Mutating a minibinder against a TrmB N-terminal domain-containing protein

The target, a transcription regulator TrmB N-terminal domain-containing protein from the Parcubacteria group: MVVEQLLTIGLSQGESEVYLASLQLGYASVQQIADKAVINRTTAYSYIKNLIAKGLISTEEKVGKQYFIAEKPERLKYFWKKQEEEVKRRKESLDNIMPELESLYNLASGRPSVKLYDINQLDLARDYIVKKRSNNLFNIFNYEHYKGFISKAHVSSLIDSTLNFKALYIAENKVLDRKLHDFIGEDKFALKYLPYNRFNALCEILIADDEIYISRESEMLIINDVVFAKTLQILFHSMWEWAEDF

The starting design, a 64-residue minibinder with three helices: SYEEFLEAAEELAEEMREAKRSGKEDELSEMSKEELRTLIDYYAENYEAFNDETVKKLKEMFGV

Predicted structure:
């Protein structure tokens, strides 16, 4: 019963049995612990080393002989807290690589995927777009719906992240937002104007090679599909030919 | 099929060029919406990832 509970805390069977033997003895040589736990000396010493590393047993030497001291059982709470922190860090590490893993999966499987992000995840999705290092970024945005979300820092990051960035600025009038003035003439960035009667989508569309990011206010859809992306790219380039320089 | 969608997109591109040459620019939005609607509907029929909620959101976003 106690051994089973120690297993759930994260000790192995042998570690649990040795720990209980050490607790019952309090202060003991390796041979005394081995005898109590009914295992050989070498096996006992291996488990004792693991328990020392976990902070559950300490050691001291007296007159050239090594003794082992069971720490207060309260140290199990500290051990569990460290396990919990480690699990949290592992989850964070997995979350950080998830976009890359999904990209590799979609490449191999050929199946389209669609994932919805909300406002709490928008910065993470934007950071992924920059880190992806796409060869081409094609952007279509409805200015009336996006004028409050334009960020100089984000635009600069996108320009730096790619080889070619083209944007269609869809607006009622051919008047460039002041936040975008500094980017006119950038080597890797081109911006063209379309009036609303040519295309009036209620979103921002970003095509980063084979990935499509469609965002509105507080949400973003990410579509991973080669054919969907190619179809949108053809549409983009047709509109680009029609579009006006600023 | 994929090939059919790529052919339709190339045909749309040609139609858009013809509209530019003939000064029929007020038709471009509807031509683009028709292609987007067809694309979304095909994916909704063929891929579980494009569920009813996702399709509704896409159509709202594209204005289709």
């Amino acid at each position: 019963m106690v051994v089973e509970q120690l297993l759930t805390i994260g000790l192995s069977q042998g570690e649990s049995e040795v720990y209980l033997a050490s607790l019952q003895l309090g202060y003991a040589s390796v041979q005394q612990i081995a005898d109590k736990a009914v295992i050989n000396r070498t096996t006992a010493y291996s488990y004792i080393k693991n328990l020392i590393a976990k902070g559950l047993i300490s050691t001291e030497e007296k007159v050239g002989k090594q003794y082992f001291i069971a720490e207060k059982p309260e140290r199990l709470k500290y051990f569990w807290k460290k396990q919990e922190e480690e699990v949290k860090r592992r989850k964070e590490s997995l979350d950080n690589i998830m976009p890359e893993l999904e990209s590799l999966y979609n490449l191999a499987s050929g199946r389209p995927s669609v994932k919805l992000y909300d406002i709490n995840q928008l910065d993470l999705a934007r950071d992924y777009i920059v880190k992806k290092r796409s060869n081409n970024l094609f952007n279509i945005f409805n200015y009336e719906h996006y004028k409050g979300f334009i960020s100089k820092a984000h635009v600069s990051s996108l320009i730096d992240s790619t080889l070619n960035f083209k944007a269609l600025y869809i607006a009622e009038n051919k008047v460039l937002d002041r936040k975008l003035h500094d980017f006119i003439g950038e080597d890797k960035f081109a911006l063209k104007y379309l009036p609303y009667n040519r295309f009036n989508a209620l979103c921002e569309i970003l095509i980063a090679d084979d990935e499509i990011y469609i965002s509105r206010e507080s949400e973003m859809l990410i579509i991973n599909d080669v054919v969907f992306a190619k179809t949108l790219q053809i549409l983009f380039h047709s509109m680009w030919e029609w579009a006006e320089d600023f | 099929s994929y090939e059919e969608f790529l052919e339709a997109a190339e045909e749309l591109a040609e139609e858009m060029r013809e509209a530019k040459r003939s000064g029929k620019e007020d038709e471009l939005s509807e031509m683009s919406k028709e292609e987007l609607r067809t694309l979304i509907d095909y994916y909704a029929e063929n891929y579980e990832a494009f569920n009813d909620e996702t399709v509704k959101k896409l159509k709202e976003m594209f204005g289709v």

The site was largely hydrophobic, with charged edges. The binder's first two helices lay against a target helix spanning Val227 to Trp242, and the second also reached target Arg198, Phe199 and Asn200. The following loop and third helix covered target Pro112 and strand residues including Val114, Ile214, Leu221 and Ile223. All structures and binding outcomes here were computed, with no measurements behind them.

Round 1 introduced p.Lys20Tyr and p.Ser29Asn, and in this variant the predicted binding was far stronger than in the starting design. On helix 2, binder Asn29 kept the serine's backbone hydrogen bond with target Arg198 and added hydrogen bonds to the side chain and backbone of target Asn200. An amide reaches farther than a hydroxyl and offers separate donor and acceptor groups, which probably suited this loop. On helix 1, binder Tyr20 still lay against target Trp242 but lost the lysine's hydrogen bond to the target Glu241 backbone. Both mutations were kept, giving the new parent sequence.

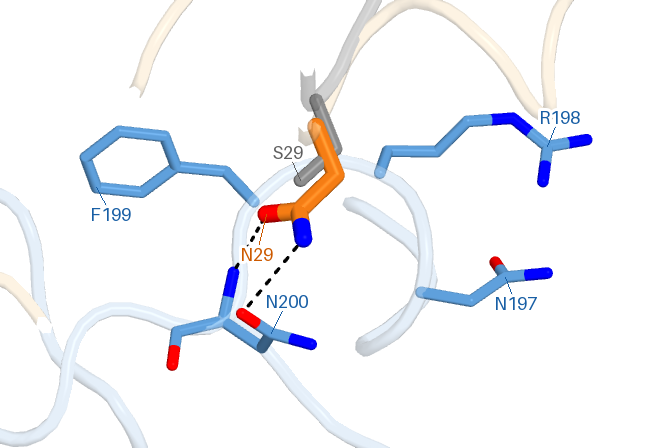
The p.Ser29Asn mutation, old side chain in gray and new in orange, with target Asn197, Arg198, Phe199 and Asn200 in blue. Here and below, any dashes link polar atoms that lie close in one sampled model; the text counts only contacts that most of the models share.

When p.Asn29Ser and p.Phe62Tyr were made in round 2, the binder was predicted to bind far worse than the parent sequence. It could not be placed reliably, leaving only the old contacts as clues. The reversion removed the amide that had bonded to target Asn200, while binder Phe62 on helix 3 had nestled among target Cys203, Ile205 and Ile214, where a hydroxyl might be costly to bury. Neither mutation was kept.

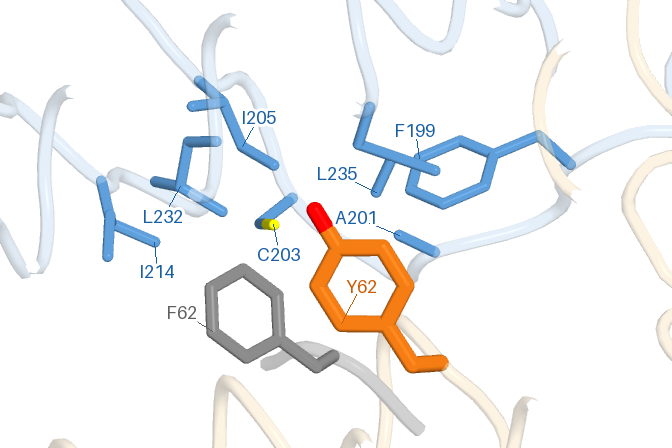
The p.Phe62Tyr mutation, overlaid on the earlier design's pose, near target Cys203, Ile205 and Ile214.

In round 3 the binder was changed by p.Phe50Tyr and p.Leu58Val. What followed was a large predicted impairment, with no dependable model of the complex, and both were dropped. In the parent sequence, the loop residue Phe50 had touched target Pro112, Val114, Ile223 and Phe228, and binder Leu58 on helix 3 had met target Leu221 and Ile223. Adding a polar group and shortening a side chain could each have spoiled this hydrophobic fit.

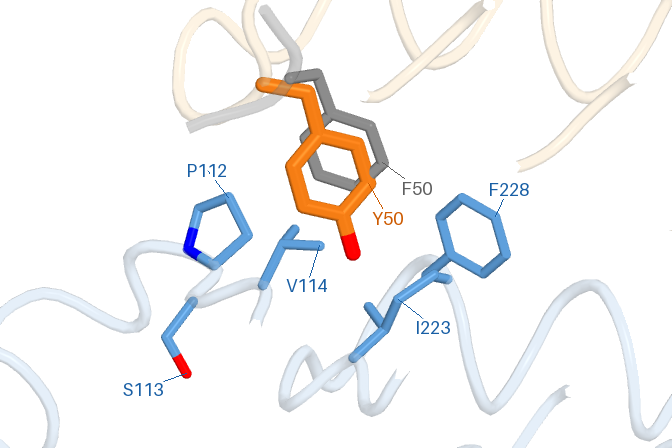
The p.Phe50Tyr mutation, overlaid on the earlier design's pose, near target Pro112, Val114, Ile223 and Phe228.

Round 4 paired p.Tyr2Asn with p.Glu60Pro, a set predicted to underperform the parent sequence by a wide margin. Its position on the target was too uncertain to interpret. Binder Tyr2 had rested on target Val227, and binder Glu60 had formed a salt bridge with target Arg216. Asparagine offers little hydrophobic surface, and proline removes the charge and may have distorted helix 3. The pair was discarded.

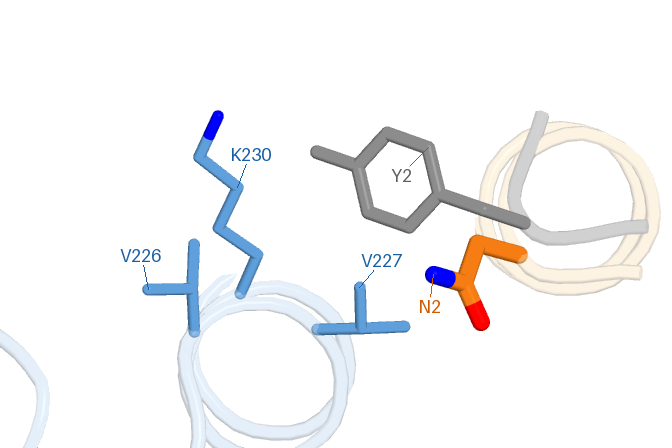
The p.Tyr2Asn mutation beside target Val226, Val227 and Lys230.

In the presence of p.Glu10Lys and p.Ser32Ile, in round 5, modelled binding appeared enhanced. Binder Lys10 only grazed target Ile234, which the glutamate had leaned on. On helix 2, binder Ser32 had touched target Phe199 and Leu235, whereas the isoleucine met Phe199 and Met239. A branched hydrocarbon plausibly suited those nonpolar neighbours better, though its effect was not separated from the charge reversal. Both entered the parent sequence.

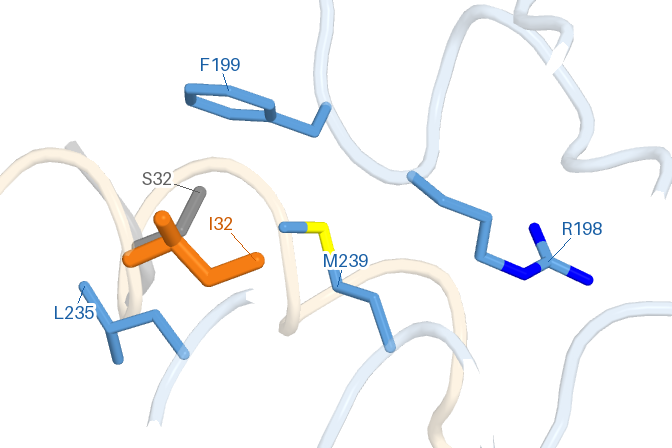
The p.Ser32Ile mutation among target Phe199, Leu235 and Met239.

In the round 6 variant, carrying p.Ile32Thr and p.Phe50Leu, predicted binding was far weaker than in the parent sequence. Binder Thr32 retained target Phe199 but lost Met239. Binder Leu50 reached only target Val114, giving up Pro112, Ile223 and Phe228. Binder Met16 also came away from target Ser238 and Met239. Thinner packing across separate patches was the likely cause, and neither mutation went forward.

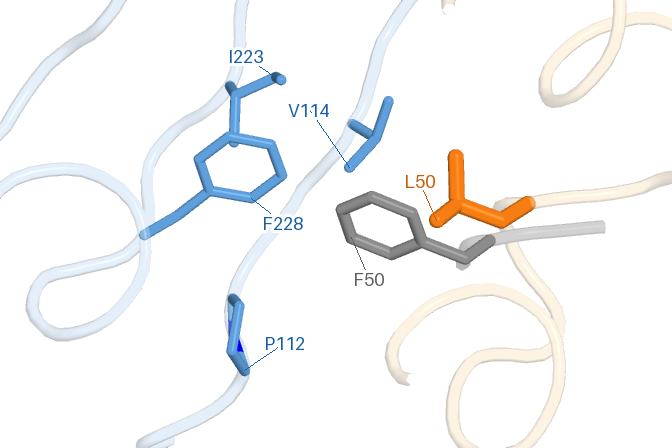
The p.Phe50Leu mutation with target Pro112, Val114, Ile223 and Phe228.

With p.Phe5Tyr and p.Leu39Phe made in round 7, the binder was expected to bind about equally well. On helix 1, binder Tyr5 merely brushed target Val227 and Thr231, where the phenylalanine had sat against Val227. On helix 2, binder Phe39 kept the leucine's contacts with target Phe228 and Thr231 and added Val227. The loss and gain may have cancelled, and the parent sequence stayed.

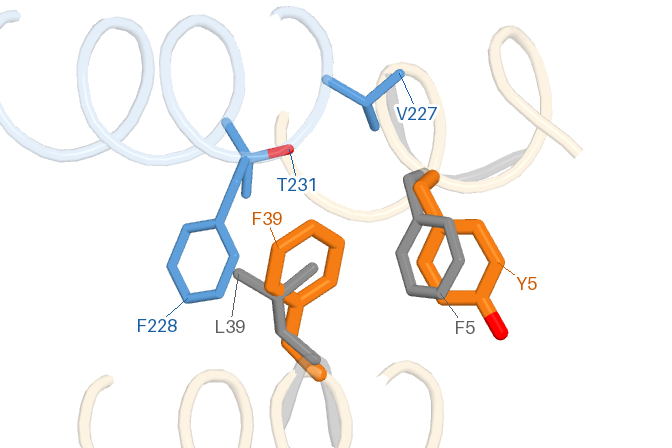
The p.Leu39Phe and p.Phe5Tyr mutations around target Val227, Phe228 and Thr231.

Round 8 altered the binder by p.Leu6Ile and p.Tyr43Phe. The computed result was essentially no net effect, and neither was adopted. Binder Ile6 sat more fully against target Lys230 and Ile234 than the leucine had. On helix 2, binder Phe43 lost the hydrogen bonds to target Asp225 and the Phe228 backbone, but its ring kept its neighbours and gained target Val227. Either the hydroxyl contributed little or the extra packing compensated.

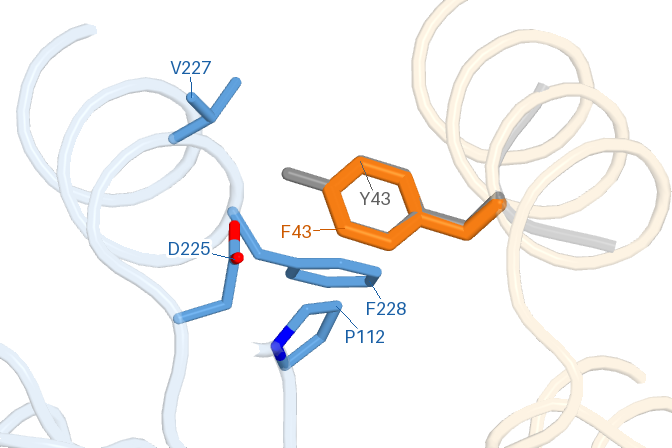
The p.Tyr43Phe mutation with target Pro112, Asp225, Val227 and Phe228.

Set against the parent sequence, the round 9 pair, p.Ala13Thr and p.Lys57Arg, roughly matched it in predicted binding. Binder Thr13 settled against target Ser238, which the alanine had hardly reached. On helix 3, binder Arg57 preserved the contact with target Leu116 and the salt bridge to Glu219, without the lysine's close approach to the positive target Arg216. Binder Met16 and Arg17 lost contact with target Met239 and Glu241, respectively, perhaps offsetting any benefit. The pair was left behind.

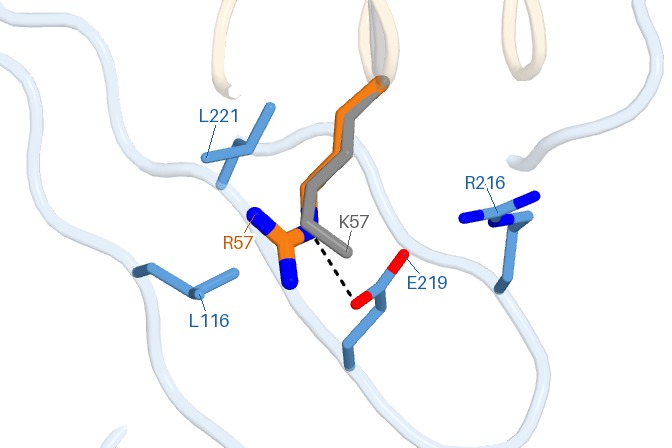
The p.Lys57Arg mutation near target Leu116, Arg216 and Glu219.

With p.Leu36Phe and p.Leu39Glu present in round 10, modelled binding appeared diminished, so both were rejected. On helix 2, binder Phe36 extended beyond target Phe199 to Phe228, Leu232 and Leu235, and binder Glu39 added a hydrogen bond to target Thr231. That bond may not have repaid the cost of placing a charge against target Phe228. The larger ring may also have shifted the binder, whose Phe50 and Phe62 lost target Pro112 and Cys203, respectively.

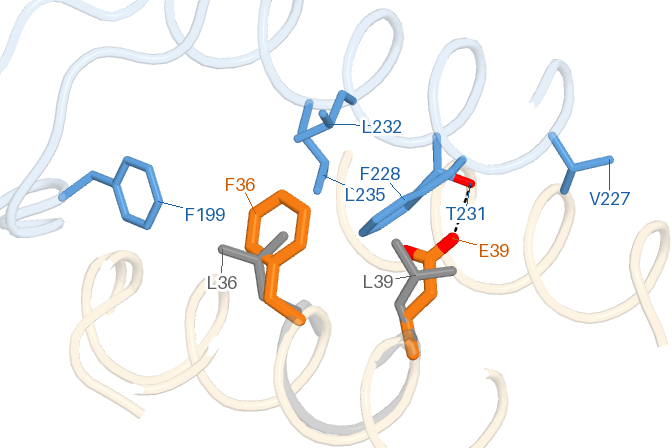
The p.Leu36Phe and p.Leu39Glu mutations among target Phe199, Phe228, Thr231, Leu232 and Leu235.

In the p.Ala9Leu and p.Glu25Arg variant of round 11, the predicted hold on the target was weaker than in the parent sequence. Binder Leu9 added target Thr231 to the alanine's contact with Ile234. On helix 2, however, binder Arg25 put a positive charge beside target Arg198, where there had been a negative one. Repulsion seemed a reasonable explanation, although crowding by the leucine could not be excluded. Neither was retained.

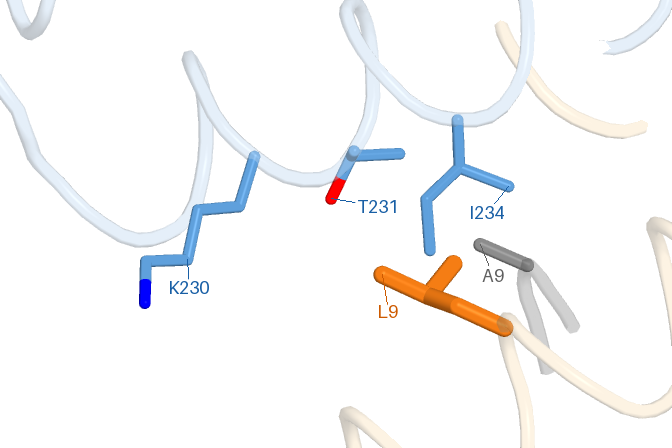
The p.Ala9Leu mutation facing target Lys230, Thr231 and Ile234.

Once p.Tyr47Phe and p.Ala49Met were made in round 12, the binder was predicted to bind about as well as before. In its loop, Phe47 stayed on target Pro112, while binder Met49 filled out the alanine's faint contact with target Pro112 and Val114. Neighbouring binder Phe50 lost target Phe228, so packing may simply have been redistributed. The parent sequence was unchanged.

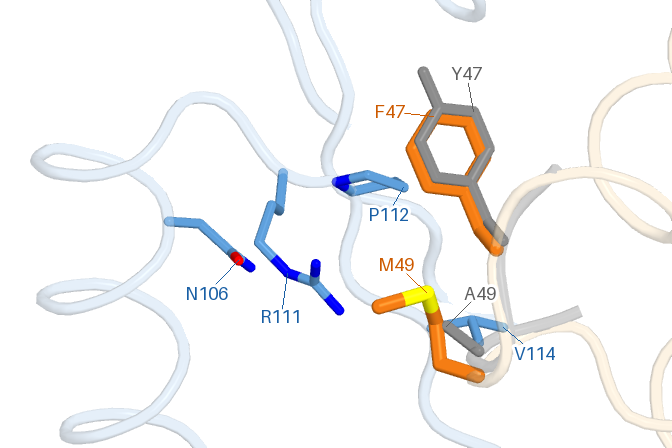
The p.Ala49Met and p.Tyr47Phe mutations near target Arg111, Pro112 and Val114.

In round 13 the binder received p.Tyr20Lys and p.Glu35Gln. No appreciable change in predicted binding followed, and neither was carried on. Binder Lys20 lay on target Trp242 as the tyrosine had, and binder Gln35 kept the glutamate's contact with target Leu235. This hinted that binder Asn29 had mattered more than Tyr20 in round 1, though no variant tested either alone.

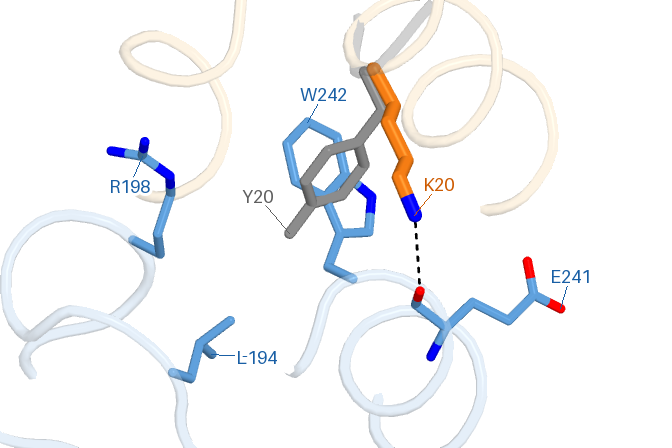
The p.Tyr20Lys mutation beside target Arg198, Glu241 and Trp242.

The round 14 set, p.Met16Gln and p.Asn29Tyr, fell far below the parent sequence in computed binding and was dropped. On helix 1, binder Gln16 traded the methionine's packing against target Ser238 and Met239 for a hydrogen bond to Ser238. Binder Tyr29 still touched target Arg198 and Phe199, but the hydrogen bonds to Arg198 and Asn200 were gone. A bulky ring apparently could not reproduce the amide's polar fit, and the lost methionine packing may have added to the damage.

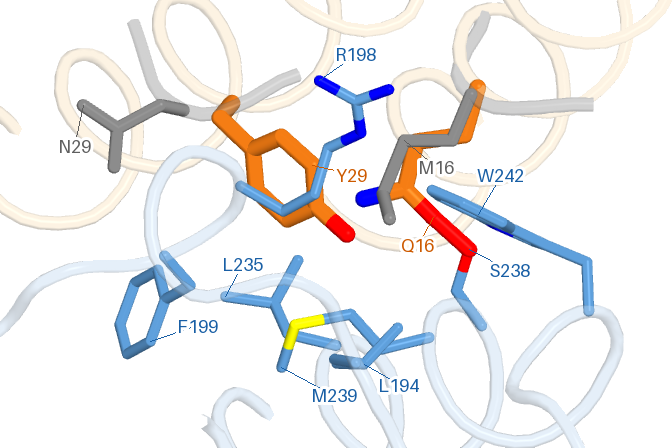
The p.Asn29Tyr and p.Met16Gln mutations with target Arg198, Phe199, Ser238 and Met239.

In the presence of p.Phe5Leu and p.Thr54Val, in round 15, predicted binding appeared improved, and both were kept. Binder Leu5 still met target Val227, and binder Val54 on helix 3 still met target Val114, so the contacts alone did not explain the gain. Possibly, exchanging threonine's hydroxyl for a methyl group gave a better match to the nonpolar strand.

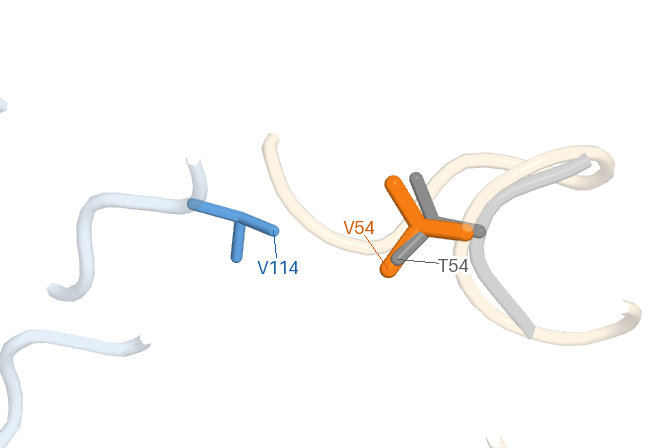
The p.Thr54Val mutation against target Val114.

That variant was the best overall, predicted to bind far better than the start. It carried p.Phe5Leu, p.Glu10Lys, p.Lys20Tyr, p.Ser29Asn, p.Ser32Ile and p.Thr54Val.

Its sequence: SYEELLEAAKELAEEMREAYRSGKEDELNEMIKEELRTLIDYYAENYEAFNDEVVKKLKEMFGV

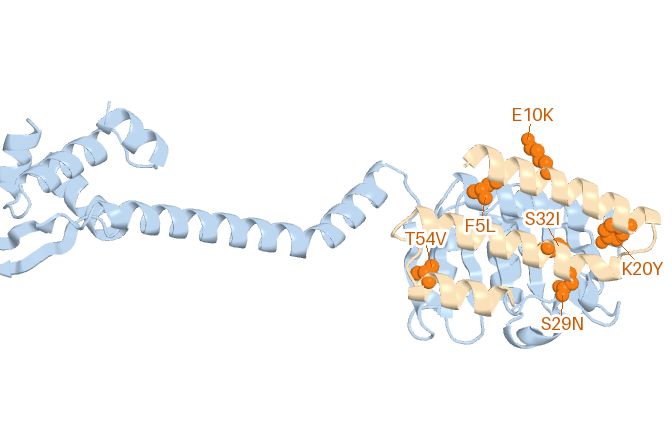
The whole final complex, with the target in pale blue, the binder in pale orange and side chains that differ from the start as orange spheres.

Since mutations always came in pairs, the lessons for single positions remained inferences. The predictions favored hydrophobic cover over the target's strands, supplied by binder Phe50, Val54, Leu58 and Phe62 alongside the unvaried Met61. Against the target helix and Phe199, they favored nonpolar binder residues such as Leu5, Met16, Ile32, Leu36 and Leu39, with either tyrosine or phenylalanine tolerated at binder positions 43 and 47. At the edges, the favored designs had binder Asn29 hydrogen bonded to target Asn200, acidic binder residues at 25 and 60 facing target Arg198 and Arg216, and a basic one at 57 facing target Glu219.

The predictions argued against shrinking binder Phe50 or Leu58, adding hydroxyls to binder Phe50 or Phe62, and placing a bulky ring at binder position 29, a charge at 39, a positive residue at 25 or a proline in helix 3. They favored side chains matched to the local chemistry, and extra contact alone was often not enough.